Scientist: The surface our minibinder covers is a helix and adjoining loop, rich in lysine and arginine, on an RNA polymerase sigma-70 region 4 domain-containing protein from Chitinophagaceae.

The target sequence is: MQEIVPTRIVIYAKDISNITGKKERTARKIIAQIRRRYNKKPGDLITIYEFCEHTGISEERVRQFLTR

The starting binder is: SKKKKKKKLLKKLTELQILATEVIRENADDEETVAVARRLRGIFTRLRELVESGDYSEEEFDQYLNEAMDLALDYGFLEIEDAIDEVDKIQ

Backbone model:
């Protein structure tokens, strides 16, 4: 049976750094790139979906990593 | 080597100074953008001074790079963003 855990929607710079192994400074650049791609405003939160679409990383793998 | 790494850092920091100067030149009629680009150039100048002296902590260097990246991201100075990433690869 599937375990019910609150589904995370938002991804932060620290998450990106941990997933990719890149410095947090690079993760902030990636977030800025995503904001530009989706016409978001400065400070707007980034979704796991947006991150996965931008990077090509599997959404399933990202969610699995974040729920560990 | 230590000497080779220092040379690479100084070269990249000089490139960042040039990029900031280009922003100033290209946006001369935008006082806010010029002020930010001048701050960026000042940061890169300070970083060059630290590298030249060799008397700095990783934390001090990192704080300057954080401020520079925040400014570049806020104003969309894409070439400066990428060049800061390149400095990180040397360190």
């Amino acid at each position: 049976m599937q375990e019910i855990v609150p589904t995370r929607i938002v991804i932060y710079a620290k998450d990106i750094s941990n997933i990719t192994g890149k410095k947090e400074r690079t993760a902030r650049k990636i977030i800025a790139q995503i904001r530009r791609r989706y016409n978001k405003k400065p400070g707007d939160l980034i979704t796991i979906y947006e991150f996965c679409e931008h990077t090509g990383i599997s959404e399933e793998r990202v969610r699995q990593f974040l729920t560990r | 080597s230590k000497k080779k790494k220092k040379k690479k850092l100084l070269k990249k920091l000089t490139e960042l100074q040039i990029l900031a100067t280009e922003v100033i030149r290209e946006n001369a009629d935008d006082e806010e953008t010029v002020a930010v680009a001048r701050r960026l150039r000042g940061i890169f100048t300070r970083l060059r001074e630290l590298v030249e002296s060799g008397d700095y902590s990783e934390e001090e260097f990192d704080q300057y790079l954080n401020e520079a990246m925040d400014l570049a991201l806020d104003y969309g100075f894409l070439e400066i963003e990428d060049a800061i990433d390149e400095v990180d690869k040397i360190q």

How do they meet?

Colleague: All structures and binding effects here are model predictions, not experimental findings. On binder helix 3, D62, L65 and M69 surround target R25, N66 hydrogen-bonds to target R25 and R28, D70 pairs with R28, and L73 rests against target R28 and K29. On helix 4, E81 forms a salt bridge with target R36, D82 and D85 with K29, and D88 with target K23 and R25.

Scientist: Each step alters the template, our best design so far. What does L65->D + D70->W + I84->W do?

Colleague: It gives a large predicted loss. L65 lies against target R25, D70 pairs with target R28, and I84 only grazes R25, but the variant has no reliable placement. Losing the packing or the charge pair could matter.

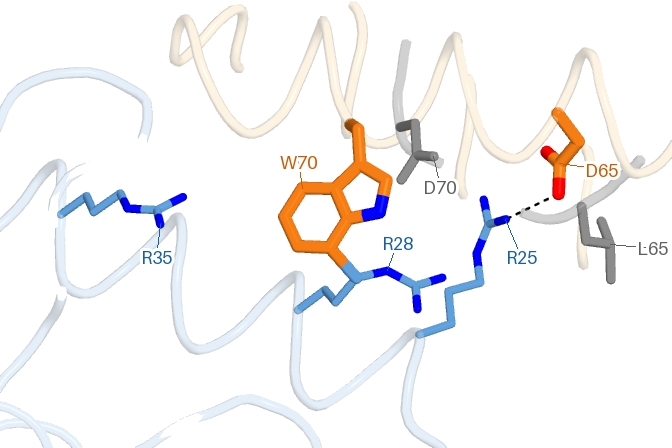
Binder swaps D70->W + L65->D with target R25, R28 and R35, showing old side chains in gray, new ones in orange and target residues in blue. Here and below, any dashes link polar atoms that lie close in one sampled model; the description keeps to bonds found in a majority of the models.

Scientist: And M69->W + D70->E + D88->Q?

Colleague: Predicted binding is much weaker, with no dependable pose. Tryptophan may crowd target R25, glutamate lengthens the partner of target R28, and glutamine removes the charge facing target K23 and R25. Their effects can't be separated.

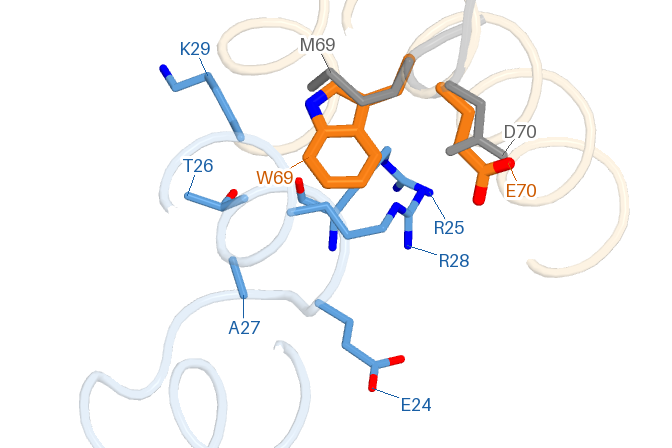
M69->W + D70->E, overlaid on the earlier pose, with target E24, R25, T26, A27, R28 and K29.

Scientist: What about N66->D alone?

Colleague: That is a predicted gain, and it becomes the template. Hydrogen bonds to target R25 and R28 become salt bridges, so the benefit probably comes from adding charge with little change in shape. Binder D62 also picks up target K23, and M69 meets target K29.

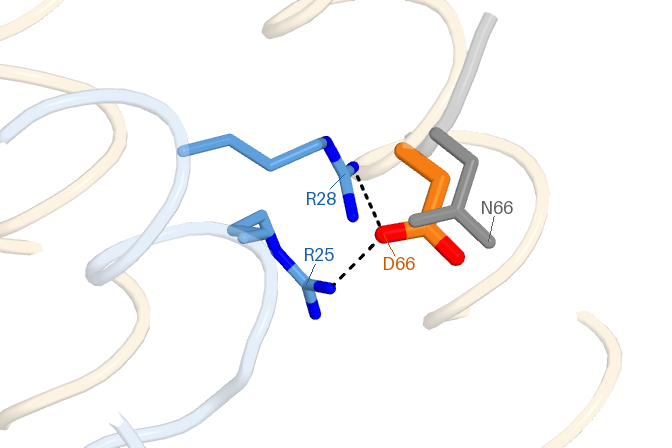
N66->D with target R25 and R28.

Scientist: How does L78->V + E81->W + Q91->F fare?

Colleague: It underperforms in silico. V78 still touches target R36, while F91 loses glutamine's faint contact with target K23. W81 lies across target K29, A32 and R36 but gives up the R36 salt bridge, perhaps a poor trade. The contacts D62 and M69 just gained also disappear.

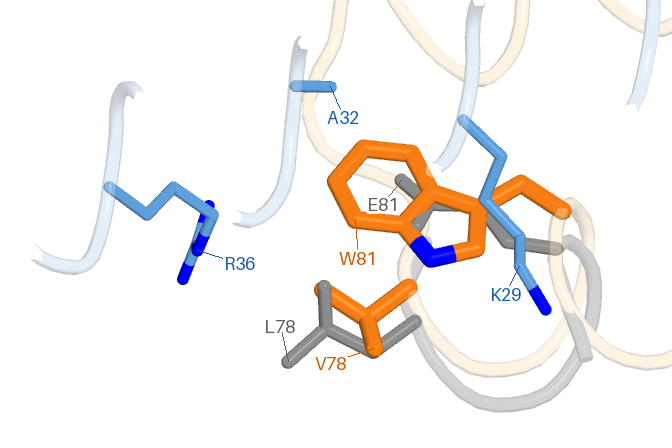
E81->W + L78->V with target K29, A32 and R36.

Scientist: What happens with D85->E?

Colleague: Predicted binding is about unchanged, so the template keeps D85. Glutamate retains the bridge to target K29 and replaces a hydrogen bond to target T26 with packing. Binder D88 gains packing against target K23, while D62 loses K23 and M69 loses K29.

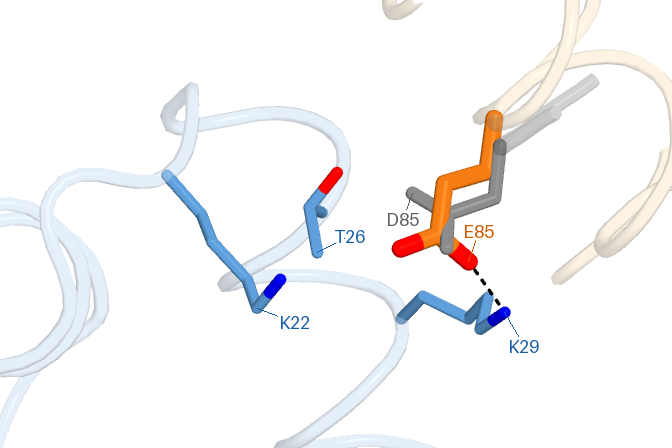
D85->E with target K22, T26 and K29.

Scientist: And E81->M?

Colleague: The modelled interaction gets far weaker, leaving no trustworthy pose. E81 leans on target K29 and pairs with target R36. Methionine, like tryptophan, can pack but carries no charge, which suggests this position needs its acid.

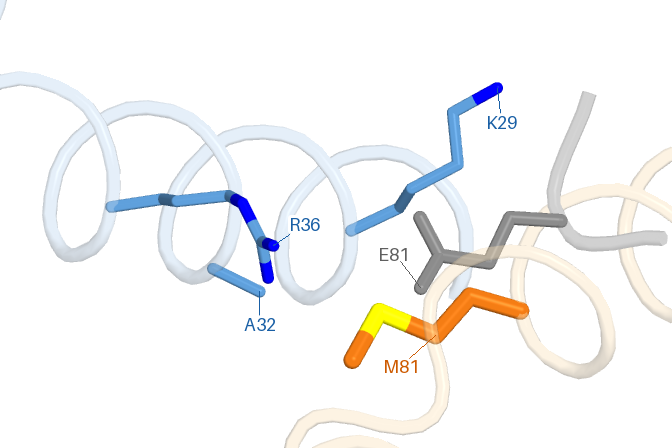
E81->M with target K29, A32 and R36.

Scientist: What comes of Q17->E + L73->I + L78->E?

Colleague: It is a better predicted binder, and all three swaps carry forward. E78 keeps leucine's packing against target R36 and adds a salt bridge. I73 stays on target R28, trades target K29 for A32, and gains a backbone hydrogen bond with R36. Position 17, on helix 1, makes no lasting contact either way. The new charge pair plausibly helps, but isn't isolated.

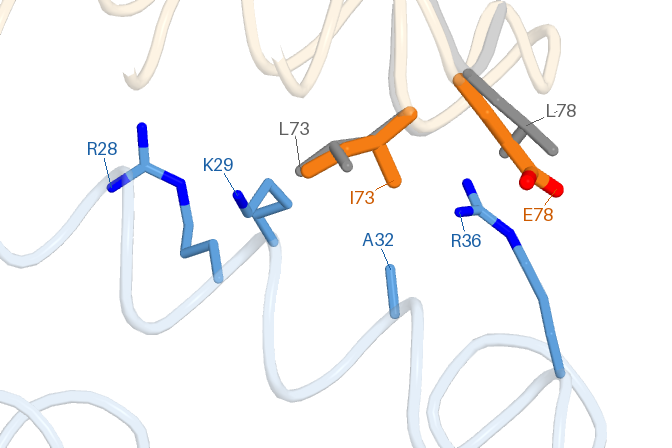
L73->I + L78->E with target R28, K29, A32 and R36.

Scientist: How about D82->N + D85->A + D88->N?

Colleague: A large predicted loss follows, and the binder's position becomes uncertain. D82 and D85 pair with target K29, and D88 with target K23 and R25. Neutralizing all three probably strips helix 4 of much of its attraction.

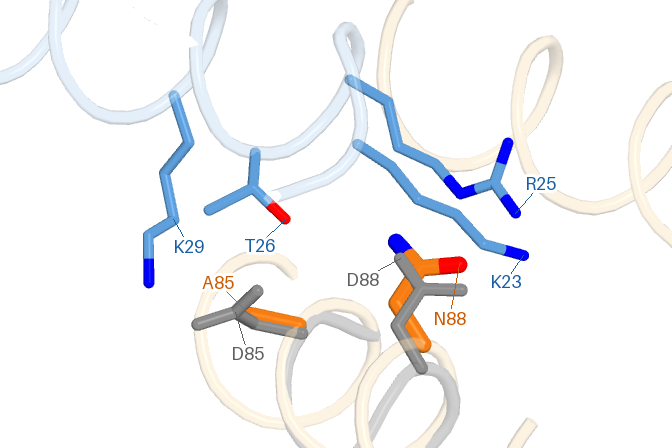
D88->N + D85->A, overlaid on the earlier pose, with target K23, R25, T26 and K29.

Scientist: And D66->E + I73->T + E78->M?

Colleague: This underperforms badly in silico, without a credible pose. E66 may be too long between target R25 and R28, threonine offers less nonpolar surface to target R28 and A32, and methionine cannot form the bridge to target R36. Any of these could contribute.

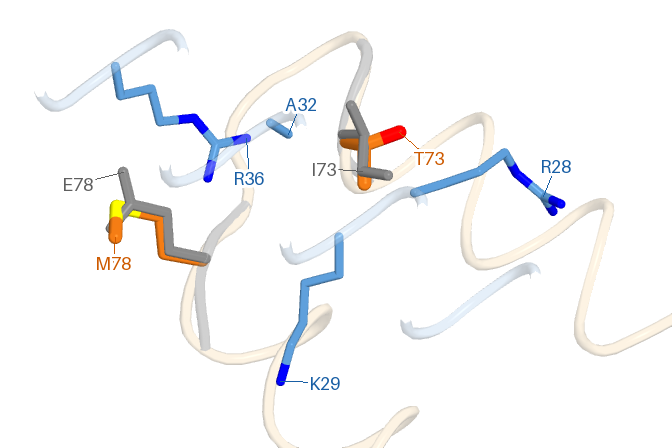
I73->T + E78->M, overlaid on the earlier pose, with target R28, K29, A32 and R36.

Scientist: What does D66->Q + D70->Y + E78->W give?

Colleague: A far poorer predicted binder, with no settled placement. The three acids pair with target R25, R28 and R36, and their replacements are neutral and larger. Lost charge is a likely cause, though bulk may add to it.

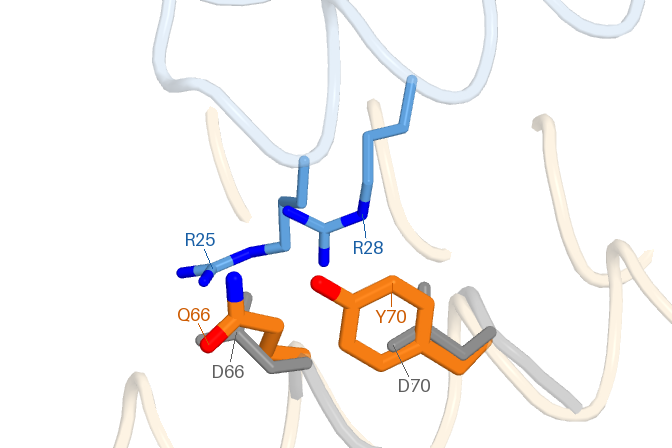
D66->Q + D70->Y, overlaid on the earlier pose, with target R25 and R28.

Scientist: Suppose the step is D62->N + I73->F + D85->E?

Colleague: Predicted binding is far weaker, and new contacts can't be assigned. D85->E alone makes little difference on the earlier template, so suspicion falls on the others. N62 removes the charge facing target K23 and R25, and F73 may not fit against target R28 and A32.

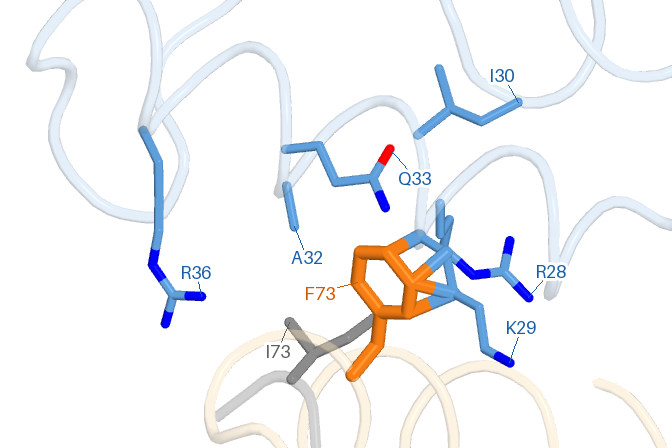
I73->F with target R28, K29, I30, A32, Q33 and R36.

Scientist: And D66->E + E78->Q + D88->N?

Colleague: The predicted loss is large, with no reliable pose. The amides resemble the acids in shape but cannot keep their salt bridges to target R36, K23 and R25. That points to charge, although the longer E66 beside target R25 and R28 may share the blame.

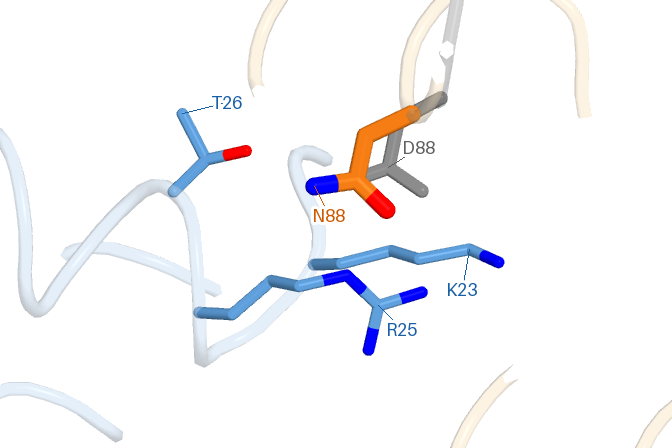
D88->N, overlaid on the earlier pose, with target K23, R25 and T26.

Scientist: What about M69->Y by itself?

Colleague: The modelled interaction gets much weaker, and no convincing arrangement emerges. Flexible methionine nestles against target R25 and K29, where a rigid ring probably fits poorly. The earlier step containing M69->W is consistent with that.

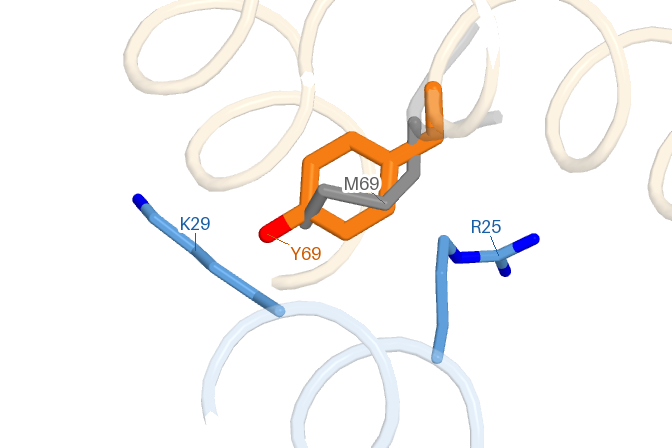
M69->Y with target R25 and K29.

Scientist: How does K4->L + D30->S + D85->E compare?

Colleague: It outperforms the template in silico and replaces it. E85 again keeps target K29 and exchanges the hydrogen bond to target T26 for packing, but now also bridges to target K22. Binder I73 gains target K29 and loses its hydrogen bond with target R36. Binder positions 4, on helix 1, and 30, in a loop, have no stable contact before or after. The K22 bridge may help, but those swaps can't be ruled out.

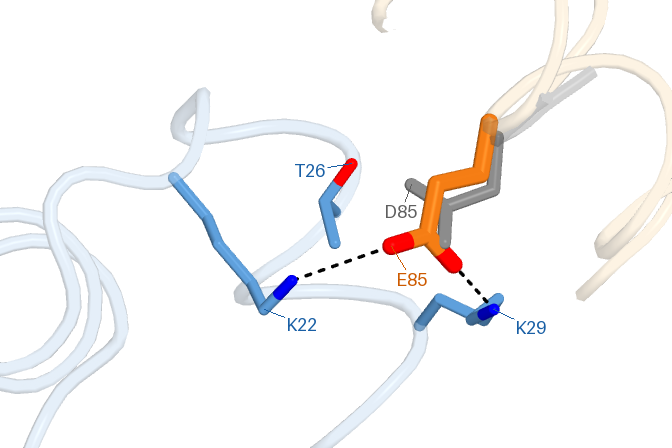
D85->E with target K22, T26 and K29.

Scientist: And G76->S + K89->E?

Colleague: Predicted binding is stronger, so both join the template. K89, on helix 4, has no regular partner, whereas E89 pairs with target K22, plausibly turning repulsion into attraction. Loop position 76 only brushes target R36 either way, so its contacts explain little.

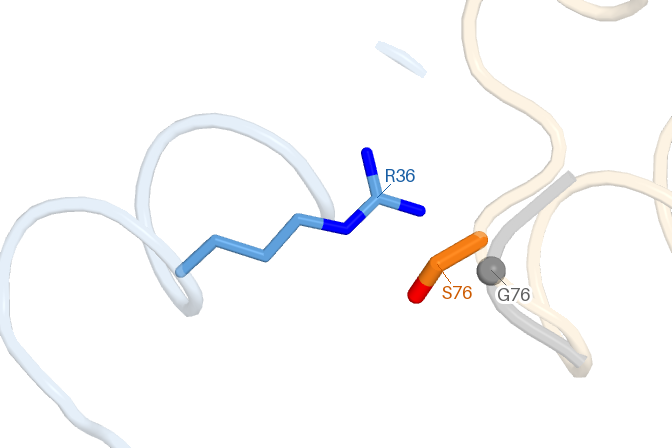
G76->S with target R36.

Scientist: What does E85->D do on this template?

Colleague: It makes a poorer predicted binder, so E85 stays. Aspartate keeps target K29 and hydrogen-bonds to target T26, but loses target K22. Binder I73 also loses K29, although D62 and D88 gain bridges to target K23. Since the two acids tie earlier, glutamate's length seems useful only where it reaches K22.

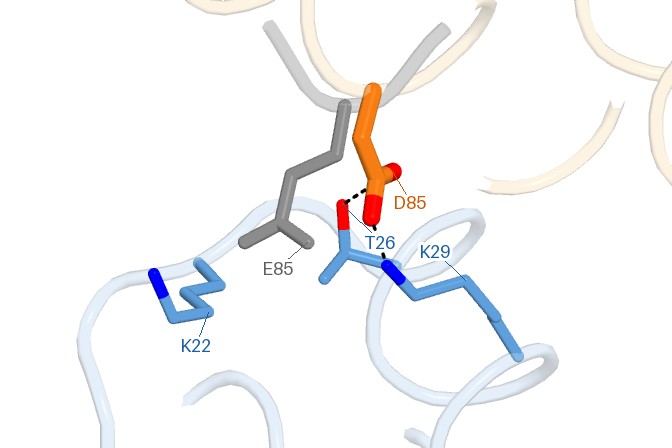
E85->D with target K22, T26 and K29.

Scientist: Which design is best overall?

Colleague: The one carrying K4->L + Q17->E + D30->S + N66->D + L73->I + G76->S + L78->E + D85->E + K89->E. It is a far better predicted binder than the start, with a confidently modelled interface.

Its sequence is: SKKLKKKKLLKKLTELEILATEVIRENADSEETVAVARRLRGIFTRLRELVESGDYSEEEFDQYLDEAMDLAIDYSFEEIEDAIEEVDEIQ

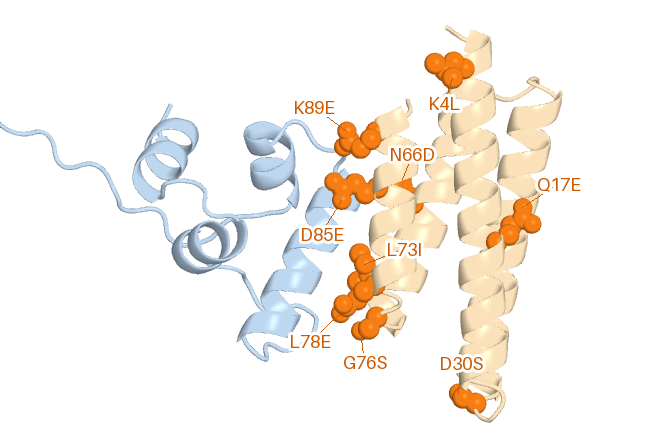
The final complex, with the target pale blue, the binder pale orange and side chains that differ from the start as orange spheres.

Scientist: So what does this target want from a binder?

Colleague: The predictions favor acids along helices 3 and 4, matched to the target's positive charges. Binder D62, D66 and D88 face target R25, and D66 and D70 face target R28. Binder E78 and E81 pair with target R36, D82 and E85 with target K29, and E85 and E89 with target K22. Among them, nonaromatic hydrophobic L65, M69 and I73 pack against the target helix.

Single swaps give the clearest support for aspartate at 66, methionine at 69, glutamate at 81 and, in the final setting, glutamate at 85. The other preferences rest on contacts and combined swaps. The predictions argue against neutralizing the interface acids, even with similarly shaped amides, and against aromatic rings at 69 and possibly 73.